Mutating a minibinder against a bacterial Rrf2 family transcriptional regulator

The target is an Rrf2 family transcriptional regulator from bacteria.

Target sequence: MRITKQEEYGLRCILQLAQNGTDSKTTVEIAAKEGLSMDYVTKLLILLRRHKIVESVRGVKGGYRLARNPEKITVGQVMRALGWSVLDESLCRHYPGKLDSCIHLQGCGIRPIWMKAAKMMYKLLDSTTLAGLLKEEGVITQELESKEA

Starting binder sequence: SSEEDYQIYKNLADYYENKANKAEAALKQELSEKELEELEDLIDVHLNDLDNLEAAVKASKELTDKQKKELKERIEEIKRRLEKAKKELKALQ

Modelled complex:
């Protein structure tokens, strides 16, 4: 499993919006808080808007906000909007050894194990809401603050 | 101070003017259907950002009336350029 820069920062930006309730954040505010360029945040917002994870809001308090209640948005939905996949479909093409193609392309006994593991991971992510992620973050933060006291 | 706030807004206007320049330059090239879609998405995000920037300038308590007028006129010009680019883009689709 590999999490790219896009998935990591995209999820961070989404959590930032989820913490903001129904209020929106501007591109400038999102970029400043995460230490990202305006160009990069714009790229993330385009992906997230295209997949209806975020929506634009106009006016004095305009910007971007979650398109739906954070209880209704799963981490799996966000990760897929950001282009994440547990398994690369070209996996077998990357590991043919010294041959032109993998000799196991037909009847592979190994690929089903990876497919089952991927399916279980997607199921976990699809059962985890943004609201649930925020609740877990709050618990961890309270535990760290009590240990530092 | 009004000068610190003015400089922040000026830098943002510079940023979006550069984006308008790039959008206009891109339309002079032969673009694929995917590239036209991507350009439209960029323009839409930038137009929304400029609406919010204009509103923030109008609502500012730190900017002078002269500074507000200057920034508003500049932002409106950038928006007009991007709206024109969007119209041209739509004609290609």
């Amino acid at each position: 499993m590999r999490i790219t820069k896009q998935e990591e920062y995209g999820l961070r930006c989404i959590l930032q919006l989820a913490q903001n309730g129904t209020d929106s954040k501007t591109t400038v505010e999102i970029a400043a808080k995460e230490g990202l360029s305006m160009d990069y945040v714009t790229k993330l917002l385009i992906l997230l808007r295209r997949h209806k994870i975020v929506e634009s809001v106009r006016g004095v308090k305009g910007g971007y906000r979650l398109a739906r209640n954070p209880e209704k948005i799963t981490v799996g939905q966000v990760m897929r909007a950001l282009g994440w996949s547990v398994l690369d479909e070209s996996l077998c093409r990357h590991y043919p050894g010294k041959l032109d193609s993998c000799i196991h392309l037909q009847g592979c006994g190994i690929r089903p194990i990876w497919m089952k593991a991927a399916k279980m991971m997607y199921k976990l992510l699809d059962s985890t809401t943004l609201a649930g992620l925020l609740k877990e973050e709050g618990v961890i933060t309270q535990e760290l603050e009590s240990k530092e006291a | 101070s009004s000068e610190e706030d003015y400089q922040i807004y000026k830098n943002l206007a510079d940023y979006y003017e550069n984006k308008a320049n790039k959008a206009e330059a891109a339309l002079k090239q032969e673009l694929s259907e995917k590239e036209l879609e991507e350009l439209e998405d960029l323009i839409d995000v930038h137009l929304n950002d400029l609406d919010n920037l204009e509103a923030a300038v109008k609502a500012s308590k730190e900017l002078t009336d002269k500074q507000k007028k200057e920034l508003k006129e500049r932002i409106e010009e950038i928006k007009r350029r991007l709206e024109k680019a969007k119209k041209e883009l739509k004609a290609l689709q």

Every structure and every effect on binding described here is computed rather than measured.

Problem: The starting binder is the first reference, meaning the best design so far. Its Glu4, in helix 1, has no lasting contact with the target. Is a gain, a loss or no change predicted from Glu4 to Ala?

Solution: A gain. Ala4 makes no lasting contact either, so the contacts do not explain the result. This design becomes the reference.

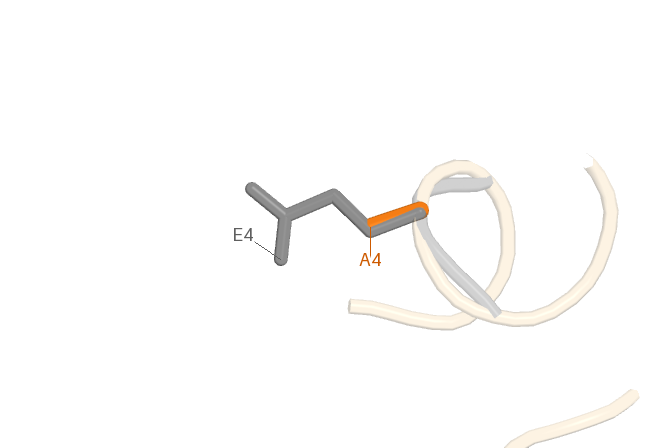
Glu4 to Ala, with the old side chain gray and the new one orange; target residues, blue in close-ups, are too distant to appear here. The close-ups each come from a single predicted structure, whose polar contacts are dashed; the text counts only contacts that most of the models share.

Problem: Binder Leu12, in helix 1, rests against target Val28 and Met38. In helix 2, Asp44 grazes target Arg49, and Asn48 skims target Ser56, Val57, Arg58, Gly63 and Tyr64. After Leu12 to Ala, Asp44 to Thr and Asn48 to Asp, how well is this binder expected to bind?

Solution: Much less well than before. Asp48 forms a salt bridge with target Arg58 and Thr44 still grazes target Arg49, but Ala12 loses contact and binder Asp41 loses its bridge to that same Arg49. Removing leucine's hydrophobic contact may contribute, though the mutations are not tested separately.

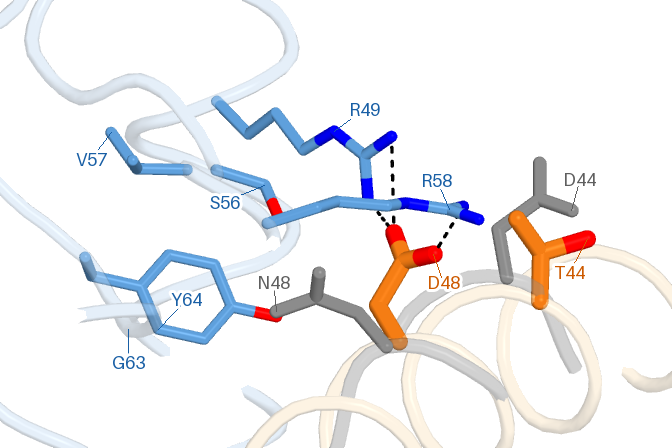
Asn48 to Asp and Asp44 to Thr, with target Arg49, Arg58 and Tyr64.

Problem: In binder helix 1, Tyr15 lies against target Met38 and hydrogen-bonds to target Asp39, with which Lys19 forms a salt bridge. Binder Asn48 skims the surface around target Val57, while Asn52 meets target Gly62 and hydrogen-bonds to the Gly59 backbone. With Tyr15 to Phe, Lys19 to Leu, Asn48 to Asp and Asn52 to Phe, is the predicted binder stronger or weaker than the reference?

Solution: A far weaker one, which cannot be placed reliably on the target. Phenylalanine and leucine side chains cannot hydrogen-bond, so lost polar pairing is a plausible cause.

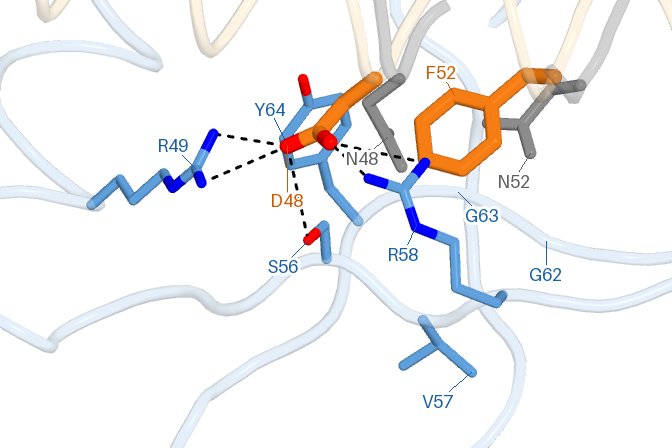
Asn52 to Phe and Asn48 to Asp, with target Arg58, Gly62 and Tyr64.

Problem: In binder helix 2, Asp41 touches target Ile46 and pairs with target Arg49 and Arg50. Val45 sits against target Thr42 and Ile46, and Asp51 pairs with target Arg58. Should I expect Asp41 to Arg, Val45 to Tyr and Asp51 to Trp to leave binding intact, or change it?

Solution: Expect a large change for the worse, with no dependable binding geometry. The design removes acids facing the target's arginines and adds positive charge and bulk, so repulsion and crowding may both contribute.

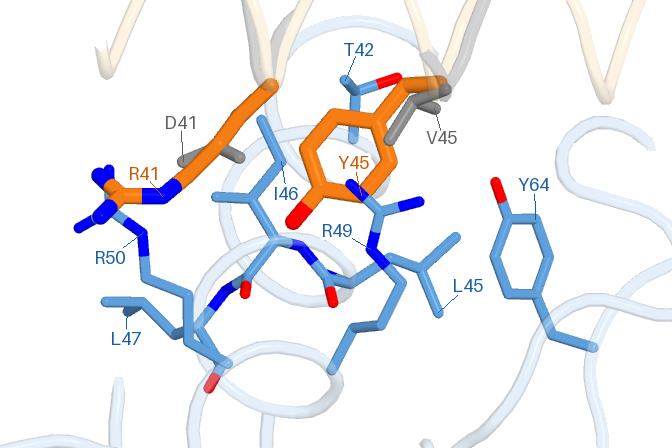
Val45 to Tyr and Asp41 to Arg, overlaid on the reference pose, with target Thr42, Ile46, Arg49 and Arg50.

Problem: Binder Val45 contacts target Thr42 and Ile46, while Ile8 in helix 1 and Lys72 in helix 3 have no stable partner on the target. Evaluate how Ile8 to Tyr, Val45 to Ala and Lys72 to Glu affect this binder.

Solution: It is predicted to outperform the reference, and all three mutations carry forward. Tyr8 brushes target Val28, Ala45 keeps only target Ile46, and Glu72 makes no steady contact. Binder Asp41 loses its bridge to target Arg49. These contacts offer no clear reason for the gain.

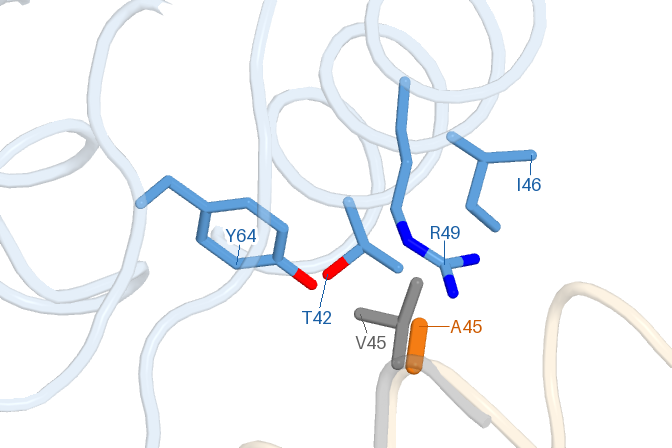
Val45 to Ala, with target Thr42, Ile46, Arg49 and Tyr64.

Problem: Binder Tyr8 brushes target Val28, Tyr15 engages target Met38 and Asp39, Asp41 meets target Ile46 and Arg50, and Asn48 lightly touches the region around target Val57. Do Tyr8 to Trp, Tyr15 to Leu, Asp41 to Glu and Asn48 to Thr give better predicted affinity than the reference has?

Solution: No, much poorer predicted affinity, and the binder's placement becomes uncertain. Leu15 cannot reproduce tyrosine's hydrogen bonds to target Asp39, which is one possible cause among several.

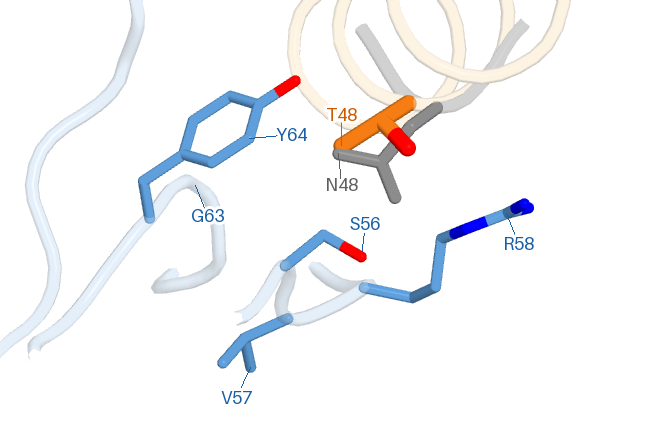
Asn48 to Thr, with target Ser56, Val57, Arg58, Gly63 and Tyr64.

Problem: Binder Asn48 only skims target Ser56 through Arg58, Gly63 and Tyr64, and Asp49 hydrogen-bonds to target Thr27. Binder Gln29, in a loop, and Ala56, in helix 2, make no lasting contact. Is a gain, a loss or no change predicted from Gln29 to Gly, Asn48 to His, Asp49 to Asn and Ala56 to Gln?

Solution: A gain, making this the new reference. His48 settles against target Ser56, Val57 and Tyr64 and hydrogen-bonds to the Gly63 backbone. Asn49 hydrogen-bonds to target Thr27 and Tyr64, and Gln56 lies against target Val60 and bonds to its backbone. Binder Asn52 gains contact with target Arg58, Tyr16 leaves target Met38, and Gly29 stays out of contact. Fuller engagement of the target's strands and loop probably helps, though no single mutation can take the credit.

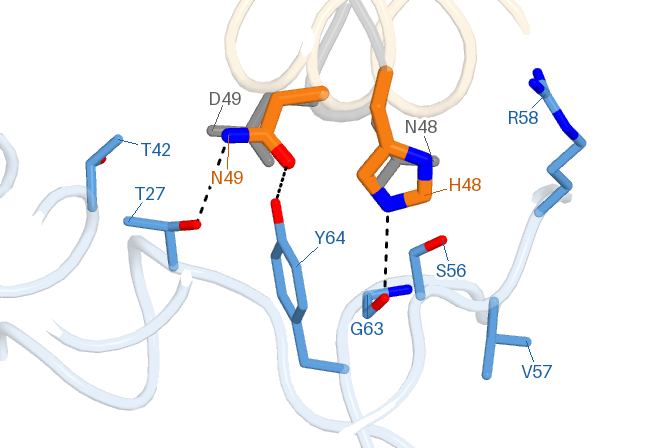
Asn48 to His and Asp49 to Asn, with target Thr27, Ser56, Val57, Gly63 and Tyr64.

Problem: Binder Lys19 forms a salt bridge with target Asp39. After Lys19 to Pro, how well is this binder expected to bind?

Solution: Far less well than before, and no trustworthy complex emerges. Proline cannot pair with the acid and lacks the backbone hydrogen that a helix uses, so it may also distort helix 1.

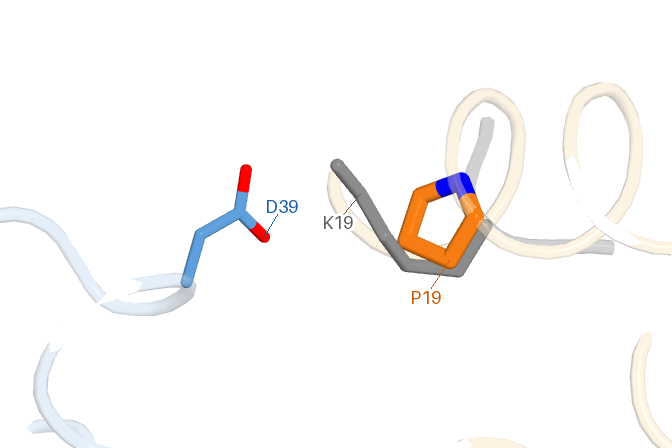
Lys19 to Pro, overlaid on the reference pose, with target Asp39.

Problem: Binder Ala45 rests against target Ile46. Which better describes the prediction for Ala45 to Trp: a stronger binder than the reference, or a weaker one?

Solution: A weaker one. Trp45 reaches target Thr42, Leu45, Ile46, Arg49 and Tyr64, and binder His48 and Asn49 add contacts. However, binder Asp41 and Leu42 come away from target Ile46, and Tyr15 fits less closely against target Asp39. The large ring probably makes its contacts at its neighbors' expense.

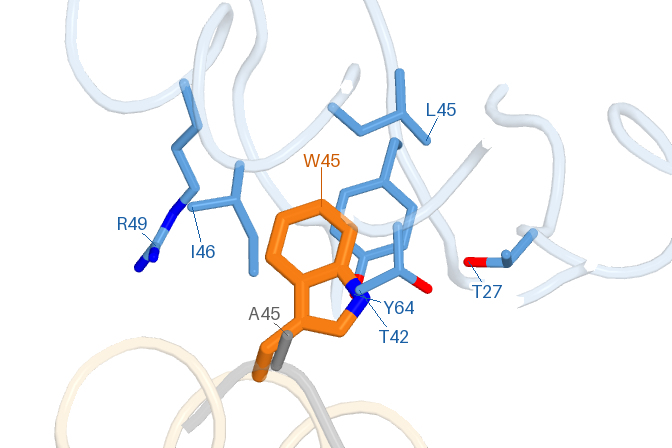
Ala45 to Trp, with target Thr42, Leu45, Ile46, Arg49 and Tyr64.

Problem: The reference still pairs Lys19 with target Asp39. Should I expect Lys19 to Leu to leave binding intact, or change it?

Solution: Expect it to change sharply for the worse. Leu19 hardly reaches target Asp39. Leucine suits helices well, so this single mutation suggests that the acid needs a polar partner.

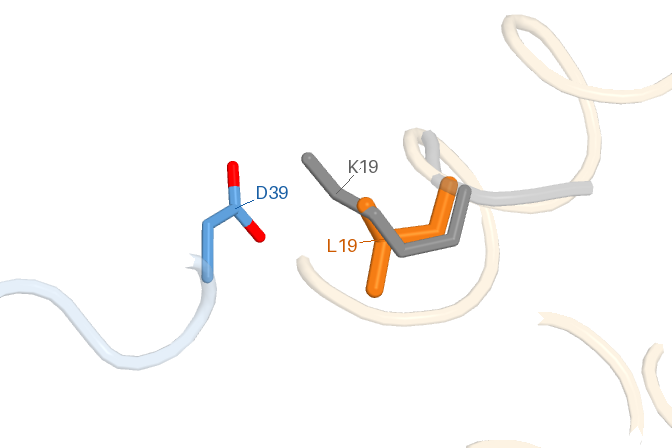
Lys19 to Leu, with target Asp39.

Problem: Binder Tyr15 hydrogen-bonds to the side chain and backbone of target Asp39, Leu42 leans on target Ile46, and Asn49 bonds to target Thr27 and Tyr64. Evaluate how Tyr15 to Phe, Leu42 to Asp and Asn49 to Ser affect this binder.

Solution: It is predicted to underperform the reference by a wide margin. Phe15 lies against target Met38 and Asp39 without hydrogen bonds, Asp42 only grazes target Ile46, and Ser49 loses contact. Binder Leu12, Asp41 and His48 also lose interactions. Missing hydrogen bonds and a charge beside a hydrophobic surface may share the blame.

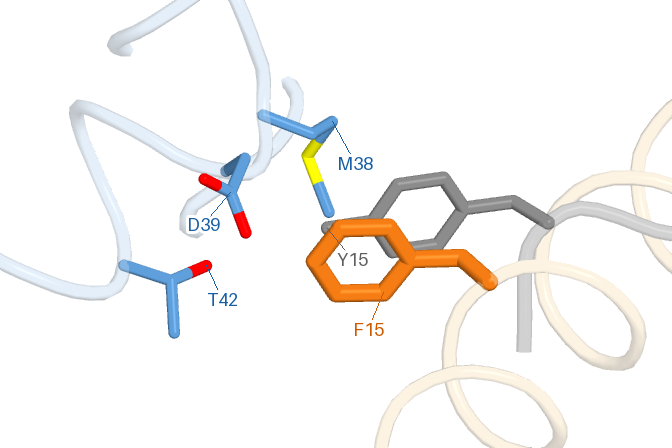
Tyr15 to Phe, with target Met38, Asp39 and Thr42.

Problem: In binder helix 2, Leu42 and Ala45 touch target Ile46, and Ala55 touches target Val60. Do Leu42 to Val, Ala45 to Gly and Ala55 to Met give better predicted affinity than the reference has?

Solution: No, far poorer predicted affinity. Val42 keeps target Ile46 and Met55 spreads across target Arg58, Gly59 and Val60, but Gly45 merely brushes target Tyr64. Binder Leu12 loses target Met38, and Asn52 loses target Gly62. Glycine may loosen the helix and leave a gap, although its effect is not isolated.

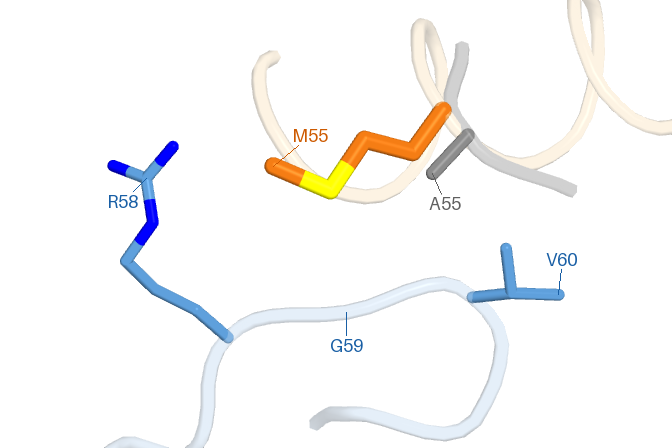
Ala55 to Met, with target Arg58, Gly59 and Val60.

Problem: Binder Asp41 and Leu42 contact target Ile46, with Asp41 also bridging to target Arg50. Binder His46 grazes target Thr42, and Asn49 bonds to target Thr27 and Tyr64. Is a gain, a loss or no change predicted from Asp41 to Glu, Leu42 to Glu, His46 to Phe and Asn49 to Asp?

Solution: A loss. Glu41, Glu42 and Phe46 keep their predecessors' contacts, but Asp49 loses the bond to target Tyr64 and Gln56 its bond to target Val60. Binder His48 shifts its hydrogen bond from target Gly63 to Val57. The altered bonding, or the cost of partly burying Glu42, may be responsible.

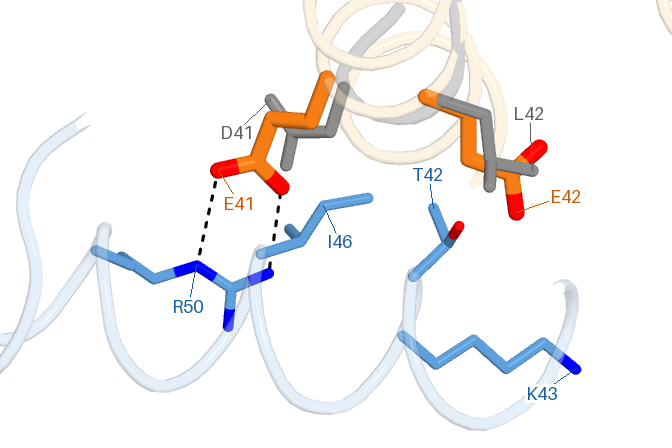
Asp41 to Glu and Leu42 to Glu, with target Thr42, Lys43, Ile46 and Arg50.

Problem: Binder Tyr8 brushes target Val28, Leu12 contacts target Val28 and Met38, and Tyr15 hydrogen-bonds to target Asp39. Binder Asp51 now has no steady partner. After Tyr8 to Gln, Leu12 to Phe, Tyr15 to Phe and Asp51 to Asn, how well is this binder expected to bind?

Solution: Less well than before. Both phenylalanines preserve the packing, while Gln8 and Asn51 make no lasting contact. The hydrogen bonds to target Asp39 vanish with the Tyr15 hydroxyl, a likely but unproven cause.

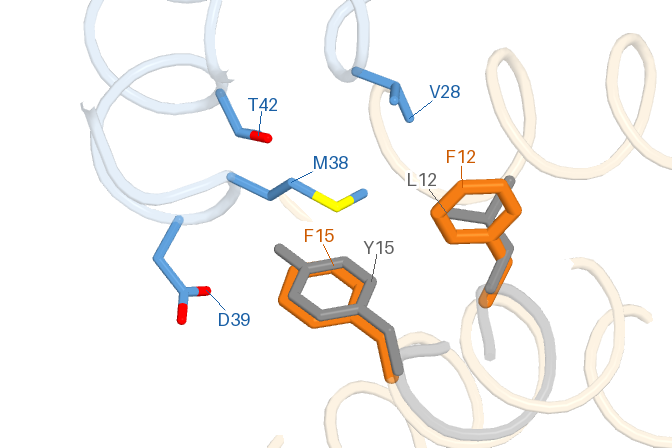
Tyr15 to Phe and Leu12 to Phe, with target Val28, Met38 and Asp39.

Problem: Binder Lys19 offers its positive charge to target Asp39. Which better describes the prediction for Lys19 to His: a stronger binder than the reference, or a weaker one?

Solution: Neither; it is predicted to bind about equally well, and the reference keeps lysine. His19 hydrogen-bonds to target Asp39. Set beside the leucine and proline results, this suggests that a polar partner matters but a salt bridge is optional.

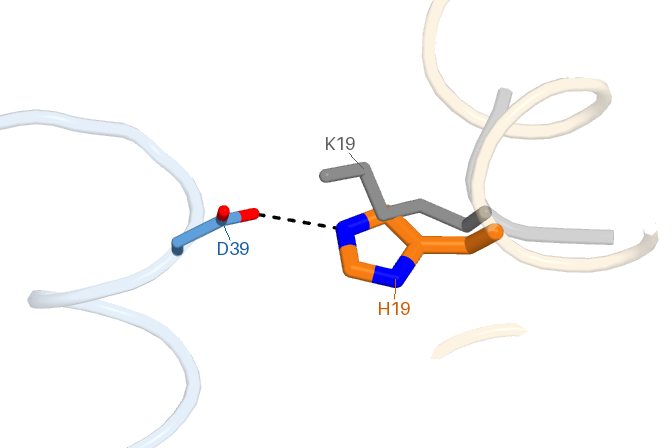
Lys19 to His, with target Asp39.

Problem: Binder Leu42 sits against target Ile46. Should I expect Leu42 to Ile to leave binding intact, or change it?

Solution: Expect it to stay essentially intact. Ile42 holds the same contact, probably because it resembles leucine in size and hydrophobicity. The reference keeps Leu42.

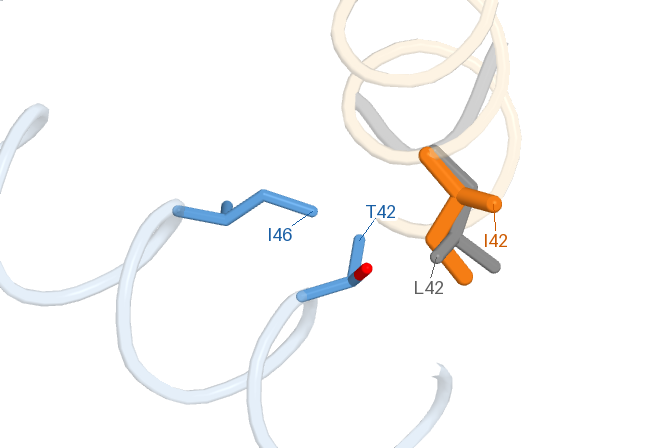
Leu42 to Ile, with target Thr42 and Ile46.

Problem: Binder Glu33 and Leu50 in helix 2, and Ile78 in helix 3, have no persistent target contact. Evaluate how Glu33 to Gln, Leu50 to Ala and Ile78 to Thr affect this binder.

Solution: It is predicted to roughly match the reference, which is retained. The new residues also stay off the target, which probably explains the tolerance despite shifts elsewhere, including loss of the bond between binder Asn49 and target Tyr64.

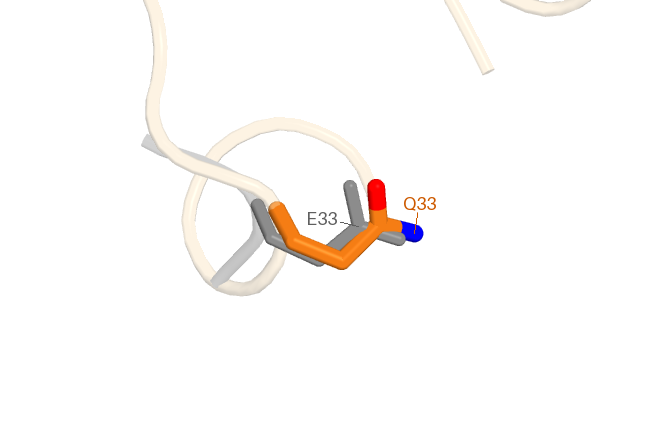
Glu33 to Gln, with no target residue near enough to show.

The best design overall is the one that introduces Gln29 to Gly, Asn48 to His, Asp49 to Asn and Ala56 to Gln, while inheriting Glu4 to Ala, Ile8 to Tyr, Val45 to Ala and Lys72 to Glu. It is predicted to bind far better than the starting binder, and its interface is modelled with confidence.

Final binder sequence: SSEADYQYYKNLADYYENKANKAEAALKGELSEKELEELEDLIDAHLHNLDNLEAQVKASKELTDKQKKELEERIEEIKRRLEKAKKELKALQ

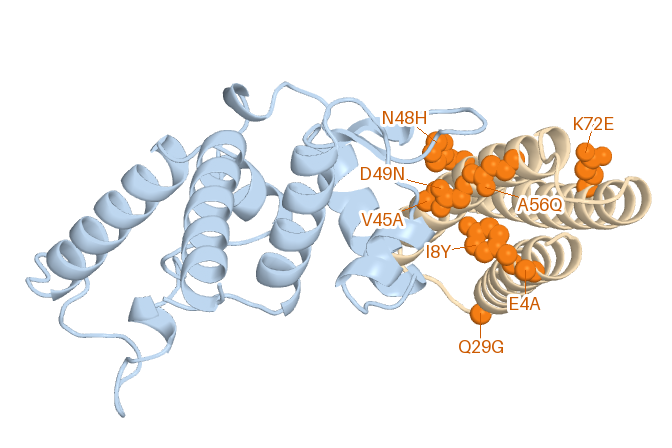
The whole final complex, with the target pale blue, the binder pale orange and side chains that differ from the start as orange spheres.

On binder helix 1, the predictions favor a hydrophobic residue such as Leu12 against target Val28 and Met38, and polar partners for target Asp39: tyrosine at 15 and lysine or histidine at 19. The evidence is firmest at 19, where mutations are tested alone. Every design that replaces Tyr15 fares worse, but each carries other mutations too.

On binder helix 2, they favor Asp41 facing target Arg50, with leucine or isoleucine at 42 and a small alanine at 45 against target Ile46. Farther along, the favored design uses His48, Asn49, Asn52 and Gln56 to hydrogen-bond with target Thr27, Tyr64 and the backbone from Val57 to Gly63, while binder Ala55 and Ala59 cover target Val60.

The predictions argue against leucine or proline at binder position 19 and tryptophan at 45. More tentatively, they discourage positive charge at 41, acids at 42 and glycine or tyrosine at 45. Added contacts appear to be a poor trade when they displace existing ones.